Student: What is the target, and where does the binder sit on it?

Tutor: It is a bacterial thioredoxin-dependent peroxiredoxin, an enzyme that reduces peroxides. The binder, an antibody Fv, covers a helical surface and a neighbouring strand. All structures and effects on binding here are computed, based on how a predicted interface is judged, rather than measured.

Student: Here are the sequences, numbered sequentially along each chain.

Target: MNFPFTNGDKAFDFQLTDCLGKEWRLSDHSGKLVCLYFARGEYCPTTRGEFAYFNAFARLFKKMNCEFVFVVNGGRAEHAKFAKDLRIALPILVDDDGAIGEKYGIYGVNHNDMKRDDYKNYIAPGVYLIDVEGEISAFWLASAPRGLPSPESILGILGYAEHNNGKY

Starting design: VH: EVQLQQSGTVLARPGASVKMSCKASGYNFEIFAMHWVKQRPGQGLEWIGTIFPELGIASYNQKFKGKAKLTAVTSASTAYMEVSSLTNEDSAVYYCTRSFAGGIYPLGYWGQGTSVTVSS VL: DVLMTQTPLSLPVSLGDQASISCRSSQSDEYSNVLNFPEWYLQKPGQSPKLLIYKVSKRLSGVPDRFSGSGSGTDFTLKISRVEAEDLGVYYCFQGVYGPTFGGGTKLEIK

Predicted complex (target, then binder):
């Protein structure tokens, strides 16, 4: 019911503005590998740690021809401050009404650590890898037994895509 | 030609620490990750962790957190692993290994191994 | 983490026989659709492991064409069409995508 994709499906195009006001559109990154990390927000201590850790690999993602972005559900000013304070170089896209997350099957779920009672702003995290032709090659959901990938796992997969003309 | 030359055999007592080295040549050491793998006598291969010299970051198998410490000295093109609080379970051959291409896998280049024996 | 289960643990053969080694990954794809690109390594006695096959079926340069890899999903196979003496040793499957994990090994040995 909840998950709309299989391998090889085209990713839904979209445009969002990052927390620093810069526009970002998926289709502008054709010819690159793209990683979309739909995450909780900076209000979550675990998510803050994940953002910092993934950000430490930003140069390697770029060297692997990978556009890596986070997608959060609102909190533009809070994420702008977070990005400045921790020098986050990876874009943090703001999905104000959760519409993009919903198209990717990423819905809010009820968790004890939510700072707000608004379920629309609460994201069950997920990661998508998209190839140079805009096709979904892999995805992870936080609710799955394997959980979410590490930056190391993503780098491993990116290496295989590099050897296969940007296809996974 | 990529080569990984590991330090020599170590005989150690329980409770001690050992620091072994993996000297790399034939490539730009800084831009490739280096993995470490353990193999006890007559047993299989076990991933210990990975160091990313460019980033100064090491990632560990949970089993080896606190047991192994990975470091690198880029100017010497050398990766190091220190194994602490040695017990008989730490007696093994330890390999360093690097991917053969971009990314961090597959593991195409292997050192010759460093044998560590822990005895009382 | 993903478990890599190899069978058999020991595979006695005569020279010239075909050999087949199985590797199965543990995973749940109920909520995720992820890539599984096993690699195969051979470790001869007294030597370091050597990469044979990566990305399921791609042979490393210099690996004889009697070695072939196949499989999909969670089930993967390494085949040796005509075993030679130099092929004896322990074979390991490996995956790095979900945290680096080796299979338990399969010893290819003479009957």
């Amino acid at each position: 019911m909840n998950f709309p994709f299989t391998n090889g499906d085209k990713a839904f195009d979209f445009q969002l503005t990052d927390c620093l006001g810069k526009e970002w559109r998926l289709s502008d990154h054709s010819g690159k590998l793209v990683c979309l990390y739909f995450a909780r927000g900076e209000y979550c201590p675990t998510t803050r740690g994940e953002f910092a850790y993934f950000n430490a690999f930003a140069r390697l993602f770029k060297k692997m021809n990978c556009e890596f972005v986070f997608v959060v559900n609102g909190g533009r000013a809070e994420h702008a401050k977070f990005a400045k304070d921790l020098r986050i170089a990876l874009p943090i896209l703001v999905d104000d009404d959760g519409a993009i997350g919903e198209k990717y099957g990423i819905y809010g779920v009820n968790h004890n650590d939510m700072k707000r009672d608004d379920y629309k702003n609460y994201i069950a995290p997920g990661v998508y890898l998209i190839d140079v032709e805009g096709e979904i090659s892999a995805f992870w959901l936080a609710s799955a037994p394997r959980g979410l990938p590490s930056p190391e796992s993503i780098l491993g997969i990116l290496g295989y895509a590099e050897h296969n003309n940007g296809k996974y | 030609e990529v080569q990984l030359q590991q330090s020599g055999t170590v005989l150690a007592r329980p409770g001690a620490s050992v620091k072994m080295s993996c000297k790399a040549s034939g490539y730009n050491f800084e831009i490739f990750a280096m993995h470490w793998v353990k193999q006890r006598p007559g047993q299989g291969l076990e991933w210990i962790g990975t160091i990313f010299p460019e980033l100064g970051i090491a990632s560990y198998n949970q089993k080896f957190k606190g047991k192994a410490k990975l470091t690198a000295v880029t100017s010497a093109s050398t990766a190091y692993m220190e194994v602490s609080s040695l017990t008989n379970e730490d007696s093994a051959v330890y390999y360093c290994t690097r991917s053969f291409a971009g990314g961090i896998y597959p593991l195409g280049y292997w050192g010759q191994g460093t044998s560590v024996t822990v005895s009382s | 983490d993903v478990l890599m289960t190899q069978t058999p643990l020991s595979l006695p053969v005569s020279l010239g026989d075909q050999a087949s080694i199985s590797c199965r990954s543990s995973q749940s794809d109920e909520y995720s659709n992820v890539l599984n690109f096993p690699e195969w390594y051979l470790q001869k006695p007294g030597q370091s492991p050597k990469l044979l096959i990566y990305k399921v079926s791609k042979r490393l340069s210099g690996v004889p064409d009697r070695f072939s890899g196949s499989g999909s999903g969670t089930d993967f196979t390494l085949k040796i069409s005509r075993v030679e003496a130099e092929d004896l040793g322990v074979y390991y499957c490996f995956q790095g995508v979900y945290g680096p994990t080796f299979g338990g090994g399969t010893k290819l040995e003479i009957k």

How do they meet?

Tutor: I'll mark binder residues as heavy or light; the rest are the target's. Heavy Phe52 and heavy Leu55, in CDR-H2, rest on Phe57 and Leu60. CDR-H3 lies along the helix bearing Gly156 and Tyr160, CDR-L1 reaches the strand at Phe139, and CDR-L3 meets Ser153 and Ile157.

Student: What would you expect heavy glycine 102 to serine, with light glutamate 30 to leucine, to do to binding?

Tutor: Probably strengthen it, so this mutant becomes the running best. Heavy Gly102 only brushes the target, whereas serine, with its hydroxyl, hydrogen-bonds to Glu162. Light Leu30 grazes Phe3, where the glutamate has no steady partner. Either replacement could be responsible.

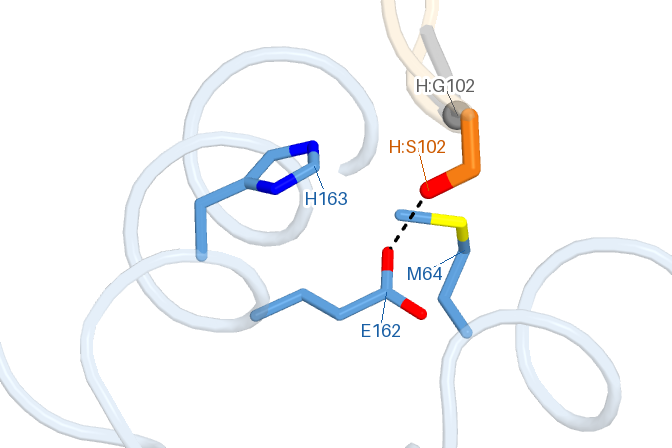
Heavy glycine 102 to serine, with the old residue gray, the new orange, and target Met64, Glu162 and His163 blue. Dashes in these pictures mark polar contacts in a single prediction; the text goes by what most predictions agree on, which may be fewer bonds.

Student: How do you rate heavy tyrosine 105 to threonine with light glycine 96 to methionine?

Tutor: Very harmful, most likely, so neither is kept. Heavy Tyr105 lies against Gly156, which the shorter threonine hardly reaches. Light Met96 presses on Glu152, where the glycine merely skims Ser153. Lost aromatic packing or added bulk could be the cause.

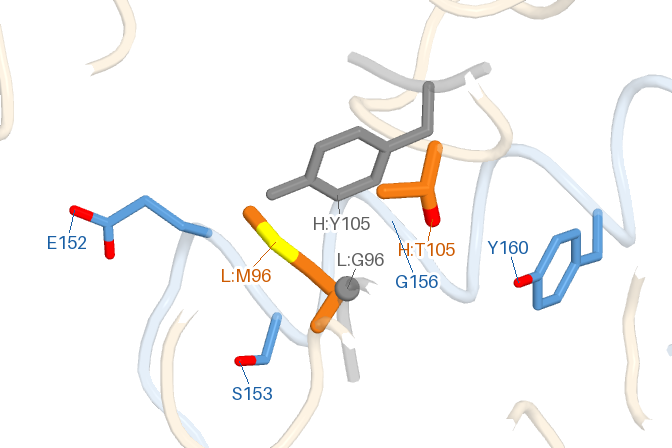
Heavy tyrosine 105 to threonine and light glycine 96 to methionine, with target Glu152, Ser153, Gly156 and Tyr160.

Student: Which direction does binding move with heavy proline 106 to leucine?

Tutor: Upward, in the prediction, and the leucine is carried forward. The proline has no lasting contact, but heavy Leu106 packs against Tyr160 and His163. This replacement comes alone, so it earns the credit. A hydrophobic side chain plausibly suits those rings, though removing proline may also let CDR-H3 settle differently.

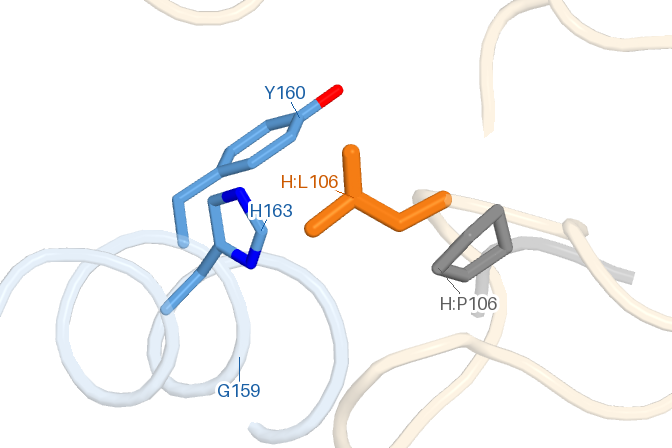
Heavy proline 106 to leucine, with target Gly159, Tyr160 and His163.

Student: Briefly, how does heavy isoleucine 57 to arginine, with light aspartate 29 to leucine, change binding?

Tutor: It erodes predicted binding badly, and the running best stands. Heavy Ile57 covers Ala56 and Phe57, while arginine sits against Tyr53 instead. Light Leu29 loses the aspartate's faint contact with Arg146. A charge may fit that hydrophobic patch poorly, but the pair can't be separated.

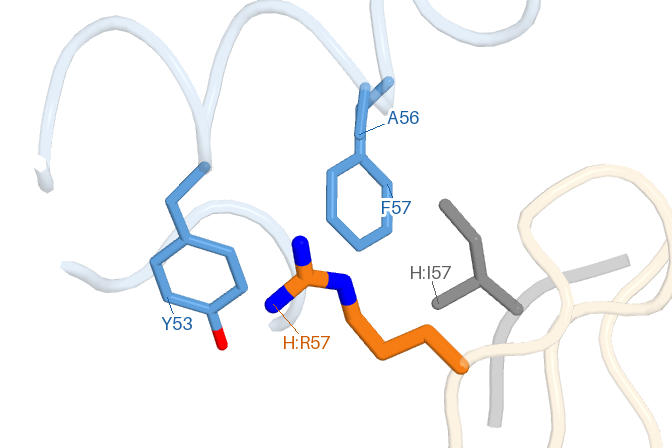
Heavy isoleucine 57 to arginine, with target Tyr53, Ala56 and Phe57.

Student: Does heavy tyrosine 105 to tryptophan, with light serine 32 to arginine, damage binding?

Tutor: It does; modelled binding suffers, so both are dropped. Tryptophan meets Gly156 and Tyr160 as the tyrosine does, and light Arg32 lies on Phe3 and Phe139, where serine only grazes the latter. However, heavy Glu54 loses a backbone hydrogen bond to Arg59. Perhaps the larger residues shift the overall fit.

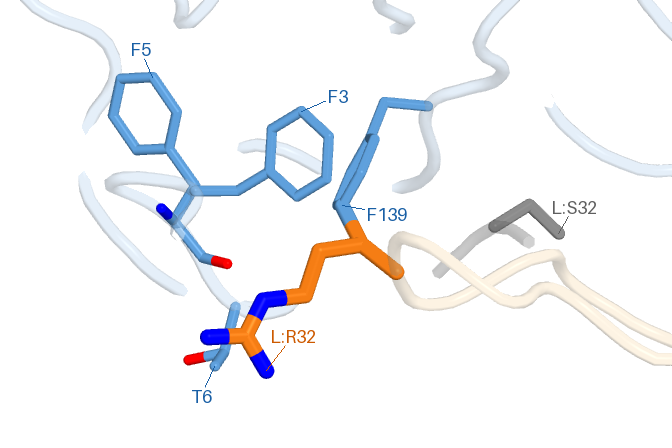
Light serine 32 to arginine, with the old binder laid onto the new pose, near target Phe3, Phe5, Thr6 and Phe139.

Student: Would light leucine 35 to methionine, with light proline 38 to leucine, hurt how the binder sticks?

Tutor: No, it's predicted to help, and both join the running best. Neither new residue steadily touches the target, and of the old pair only light Leu35 brushes Ser137. Direct contacts therefore don't explain it. CDR-L1 may rearrange, since light Tyr31 and light Asn33 gain hydrogen bonds to the backbones of Leu141 and Phe139, respectively, although some CDR-L3 bonds disappear.

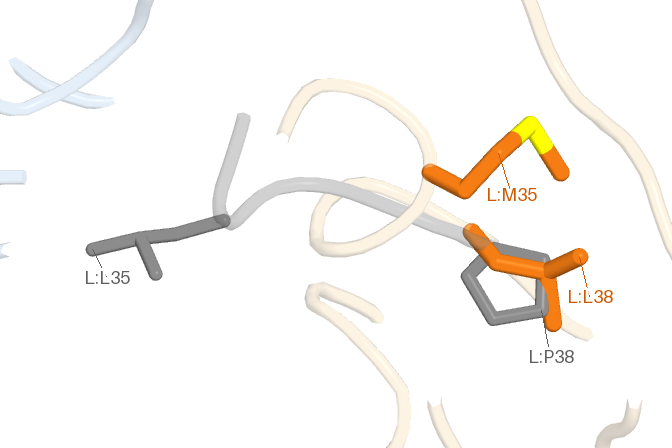
Light leucine 35 to methionine and light proline 38 to leucine, with the old binder laid onto the new pose and no target residue close enough to draw.

Student: What should heavy leucine 55 to alanine, with heavy phenylalanine 100 to leucine, do to binding?

Tutor: Probably weaken it, so the running best is unchanged. Heavy Leu55 rests on Phe57 and Leu60, whereas alanine only skims Ala56 and Leu60. Heavy position 100 grazes His163 either way. Alanine may be too small for this patch, though its partner could also contribute.

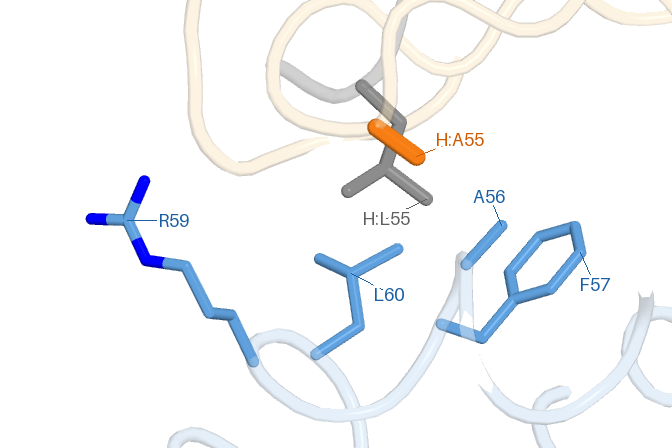
Heavy leucine 55 to alanine, with target Ala56, Phe57, Arg59 and Leu60.

Student: How would you rate heavy leucine 55 to valine with heavy isoleucine 104 to glycine?

Tutor: Beneficial, most likely, making this the running best. Valine keeps the packing on Phe57 and Leu60. Heavy Ile104 just brushes Gly156, while glycine lightly meets Met64, Leu155 and Gly159 as well. Removing that side chain may let the loop approach the helix, but neither replacement is tested alone.

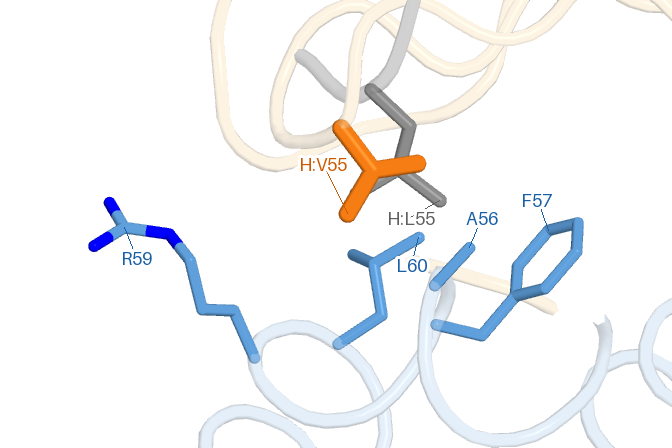
Heavy leucine 55 to valine, with target Ala56, Phe57, Arg59 and Leu60.

Student: Which way does binding move with heavy serine 102 to histidine?

Tutor: Nowhere much; the prediction is about flat, so serine stays. Histidine keeps the hydrogen bonds to Glu162 and adds packing against it, Lys63 and Met64. Meanwhile, heavy Glu54 and heavy Val55 lose their packing on Leu60, which may cancel the gain.

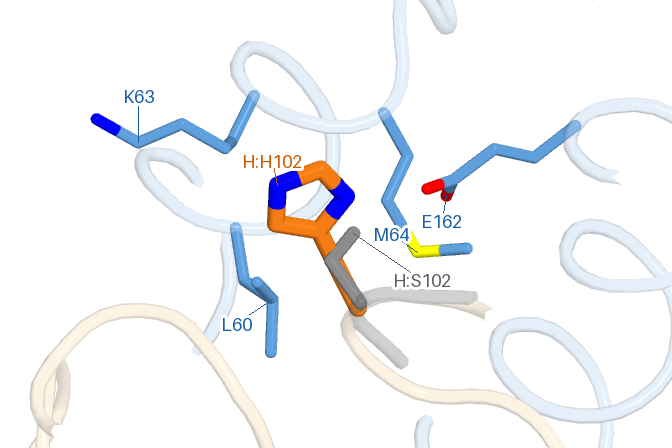
Heavy serine 102 to histidine, with target Leu60, Lys63, Met64 and Glu162.

Student: How does heavy serine 59 to lysine, with heavy tyrosine 105 to leucine, change binding?

Tutor: It erodes computed binding, and neither is kept. Lysine still touches Glu152 but loses serine's hydrogen bond and forms no salt bridge. Heavy Leu105 adds Ile157 and Tyr160 to the contact with Gly156, yet the backbone bond from heavy Gly103 to Gly156 disappears. Well-placed hydrogen bonds may outweigh extra packing here.

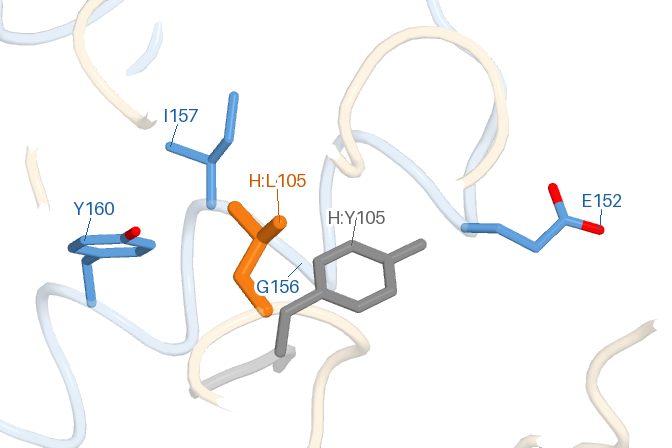
Heavy tyrosine 105 to leucine, with target Glu152, Gly156, Ile157 and Tyr160.

Student: Is binding damaged by light phenylalanine 37 to arginine with light valine 97 to isoleucine?

Tutor: It is; predicted binding suffers greatly, so the running best holds. Light Phe37 nestles against Ile157, Tyr160 and Tyr168, of which arginine retains only Tyr160. Light Ile97 keeps valine's contacts with Ser153 and Ile157 but loses Trp140. Placing a charge among those hydrophobic groups is a plausible cause, though not an isolated one.

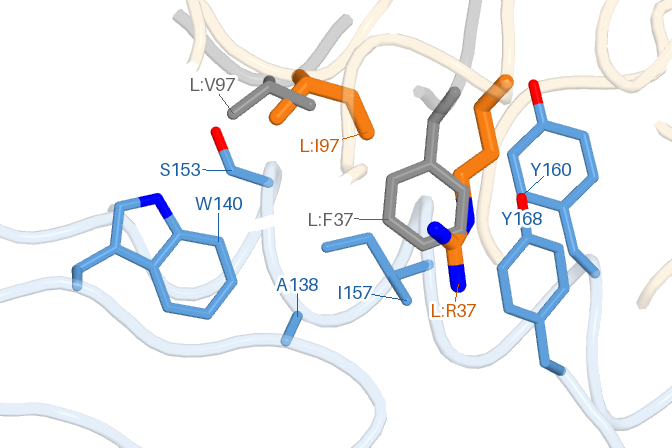
Light phenylalanine 37 to arginine and light valine 97 to isoleucine, with target Trp140, Ile157, Tyr160 and Tyr168.

Student: Would heavy serine 102 to lysine, with heavy glycine 104 to phenylalanine, hurt binding?

Tutor: Yes, it's predicted to hurt, and both are set aside. Lysine trades serine's side-chain hydrogen bond for a salt bridge with Glu162. Phenylalanine leans on Glu152 in place of glycine's glancing contacts, and heavy Gly103 loses its bond to Gly156. The bulk may push the loop out of position.

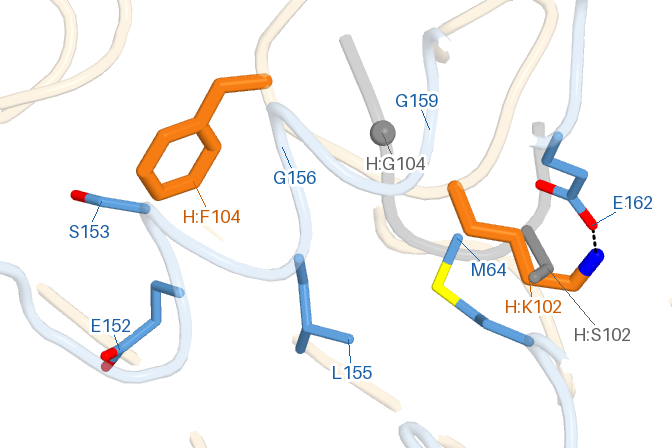
Heavy serine 102 to lysine and heavy glycine 104 to phenylalanine, with target Met64, Glu152, Gly156 and Glu162.

Student: What do you expect from heavy phenylalanine 100 to glutamine with light tyrosine 98 to methionine?

Tutor: Probably weaker binding, so the running best remains. Heavy Phe100 now rests on His163, a contact glutamine lacks. Light Tyr98 skims Trp140, Arg146 and Ser153, and methionine only the last. Either ring may be supporting the interface.

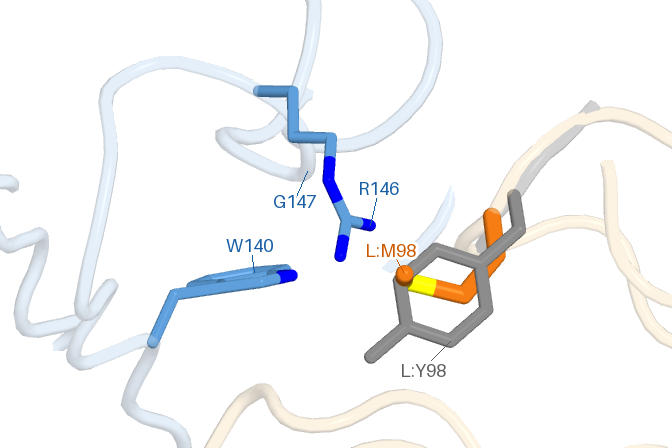
Light tyrosine 98 to methionine, with target Trp140, Arg146 and Gly147.

Student: How do you rate light valine 34 to alanine?

Tutor: Neutral, most likely, and valine is retained. Alanine keeps Trp140 but no longer reaches Ile157. New hydrogen bonds, from light Ser32 to the Phe139 backbone and light Tyr98 to Trp140, may compensate.

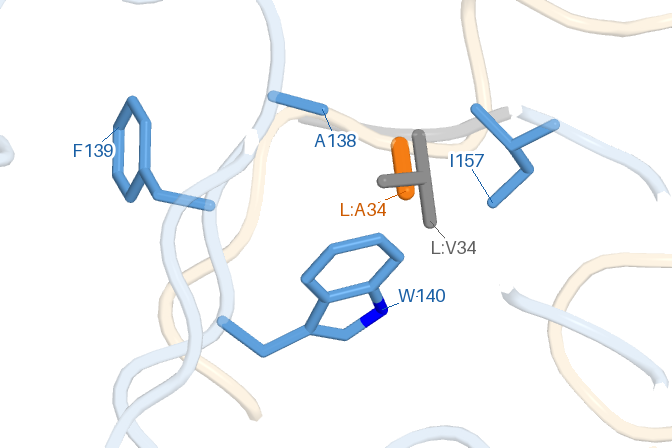
Light valine 34 to alanine, with target Ala138, Phe139, Trp140 and Ile157.

Student: Where does binding go with light valine 97 to leucine and light tyrosine 98 to isoleucine?

Tutor: Downward, as modelled, so neither is adopted. Light Leu97 holds Ser153 and Ile157 but loses Trp140, as isoleucine does there. Light Ile98 packs against Arg146, which tyrosine only brushes. CDR-L1 also loses its backbone pairing with Phe139 and Leu141, suggesting that these neighbouring loops depend on each other.

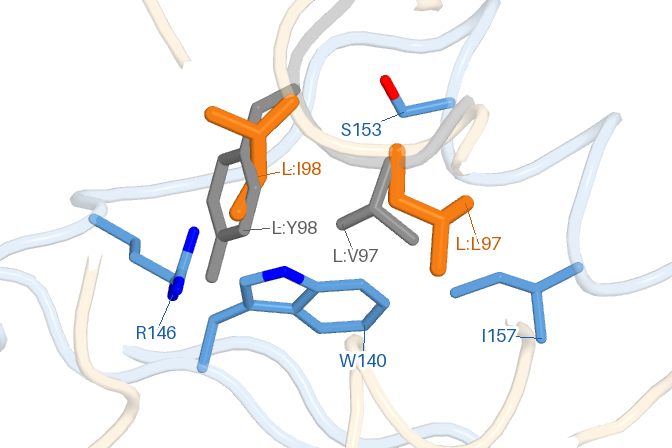
Light valine 97 to leucine and light tyrosine 98 to isoleucine, with target Trp140, Arg146, Ser153 and Ile157.

Student: Which design is best overall?

Tutor: The mutant with heavy Val55, Ser102, Gly104 and Leu106, and light Leu30, Met35 and Leu38. It is predicted to bind far better than the start, with a confidently modelled interface.

Its sequence: VH: EVQLQQSGTVLARPGASVKMSCKASGYNFEIFAMHWVKQRPGQGLEWIGTIFPEVGIASYNQKFKGKAKLTAVTSASTAYMEVSSLTNEDSAVYYCTRSFASGGYLLGYWGQGTSVTVSS VL: DVLMTQTPLSLPVSLGDQASISCRSSQSDLYSNVMNFLEWYLQKPGQSPKLLIYKVSKRLSGVPDRFSGSGSGTDFTLKISRVEAEDLGVYYCFQGVYGPTFGGGTKLEIK

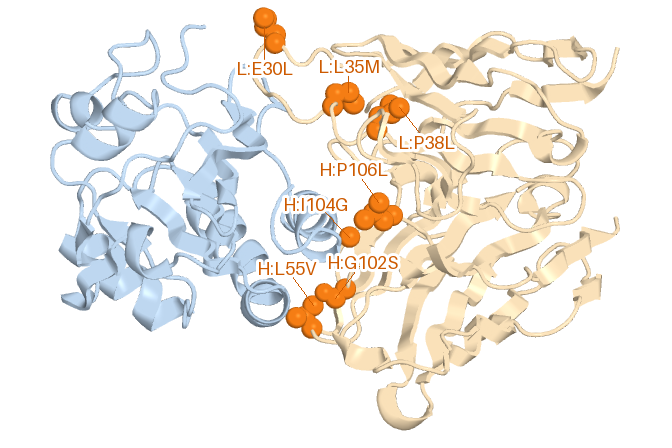
The whole final complex, with the target pale blue, the binder pale orange, and side chains that differ from the start as orange spheres.

Student: So what does this target want from a binder?

Tutor: The predictions favor hydrophobic cover on its helices. The clearest evidence is for leucine at heavy 106, against Tyr160 and His163. The patch around Phe57 and Leu60 takes heavy Phe52, heavy Ile57, and valine or leucine at heavy 55. Light Phe37 and light Val97 cover the area around Ile157.

They also favor small residues that allow hydrogen bonding: serine at heavy 59 for Glu152, serine or the larger histidine at heavy 102 for Glu162, and glycine at heavy 104, beside the backbone bond to Gly156. CDR-L1 fares best paired with the strand at Phe139 and Leu141, while light 34 tolerates valine or alanine.

They disfavor arginine at heavy 57 or light 37, lysine at heavy 59, alanine at heavy 55, more bulk at heavy 104, light 96 or light 97, and replacing heavy Phe100, heavy Tyr105 or light Tyr98. Those warnings all come from paired replacements, so each is tentative.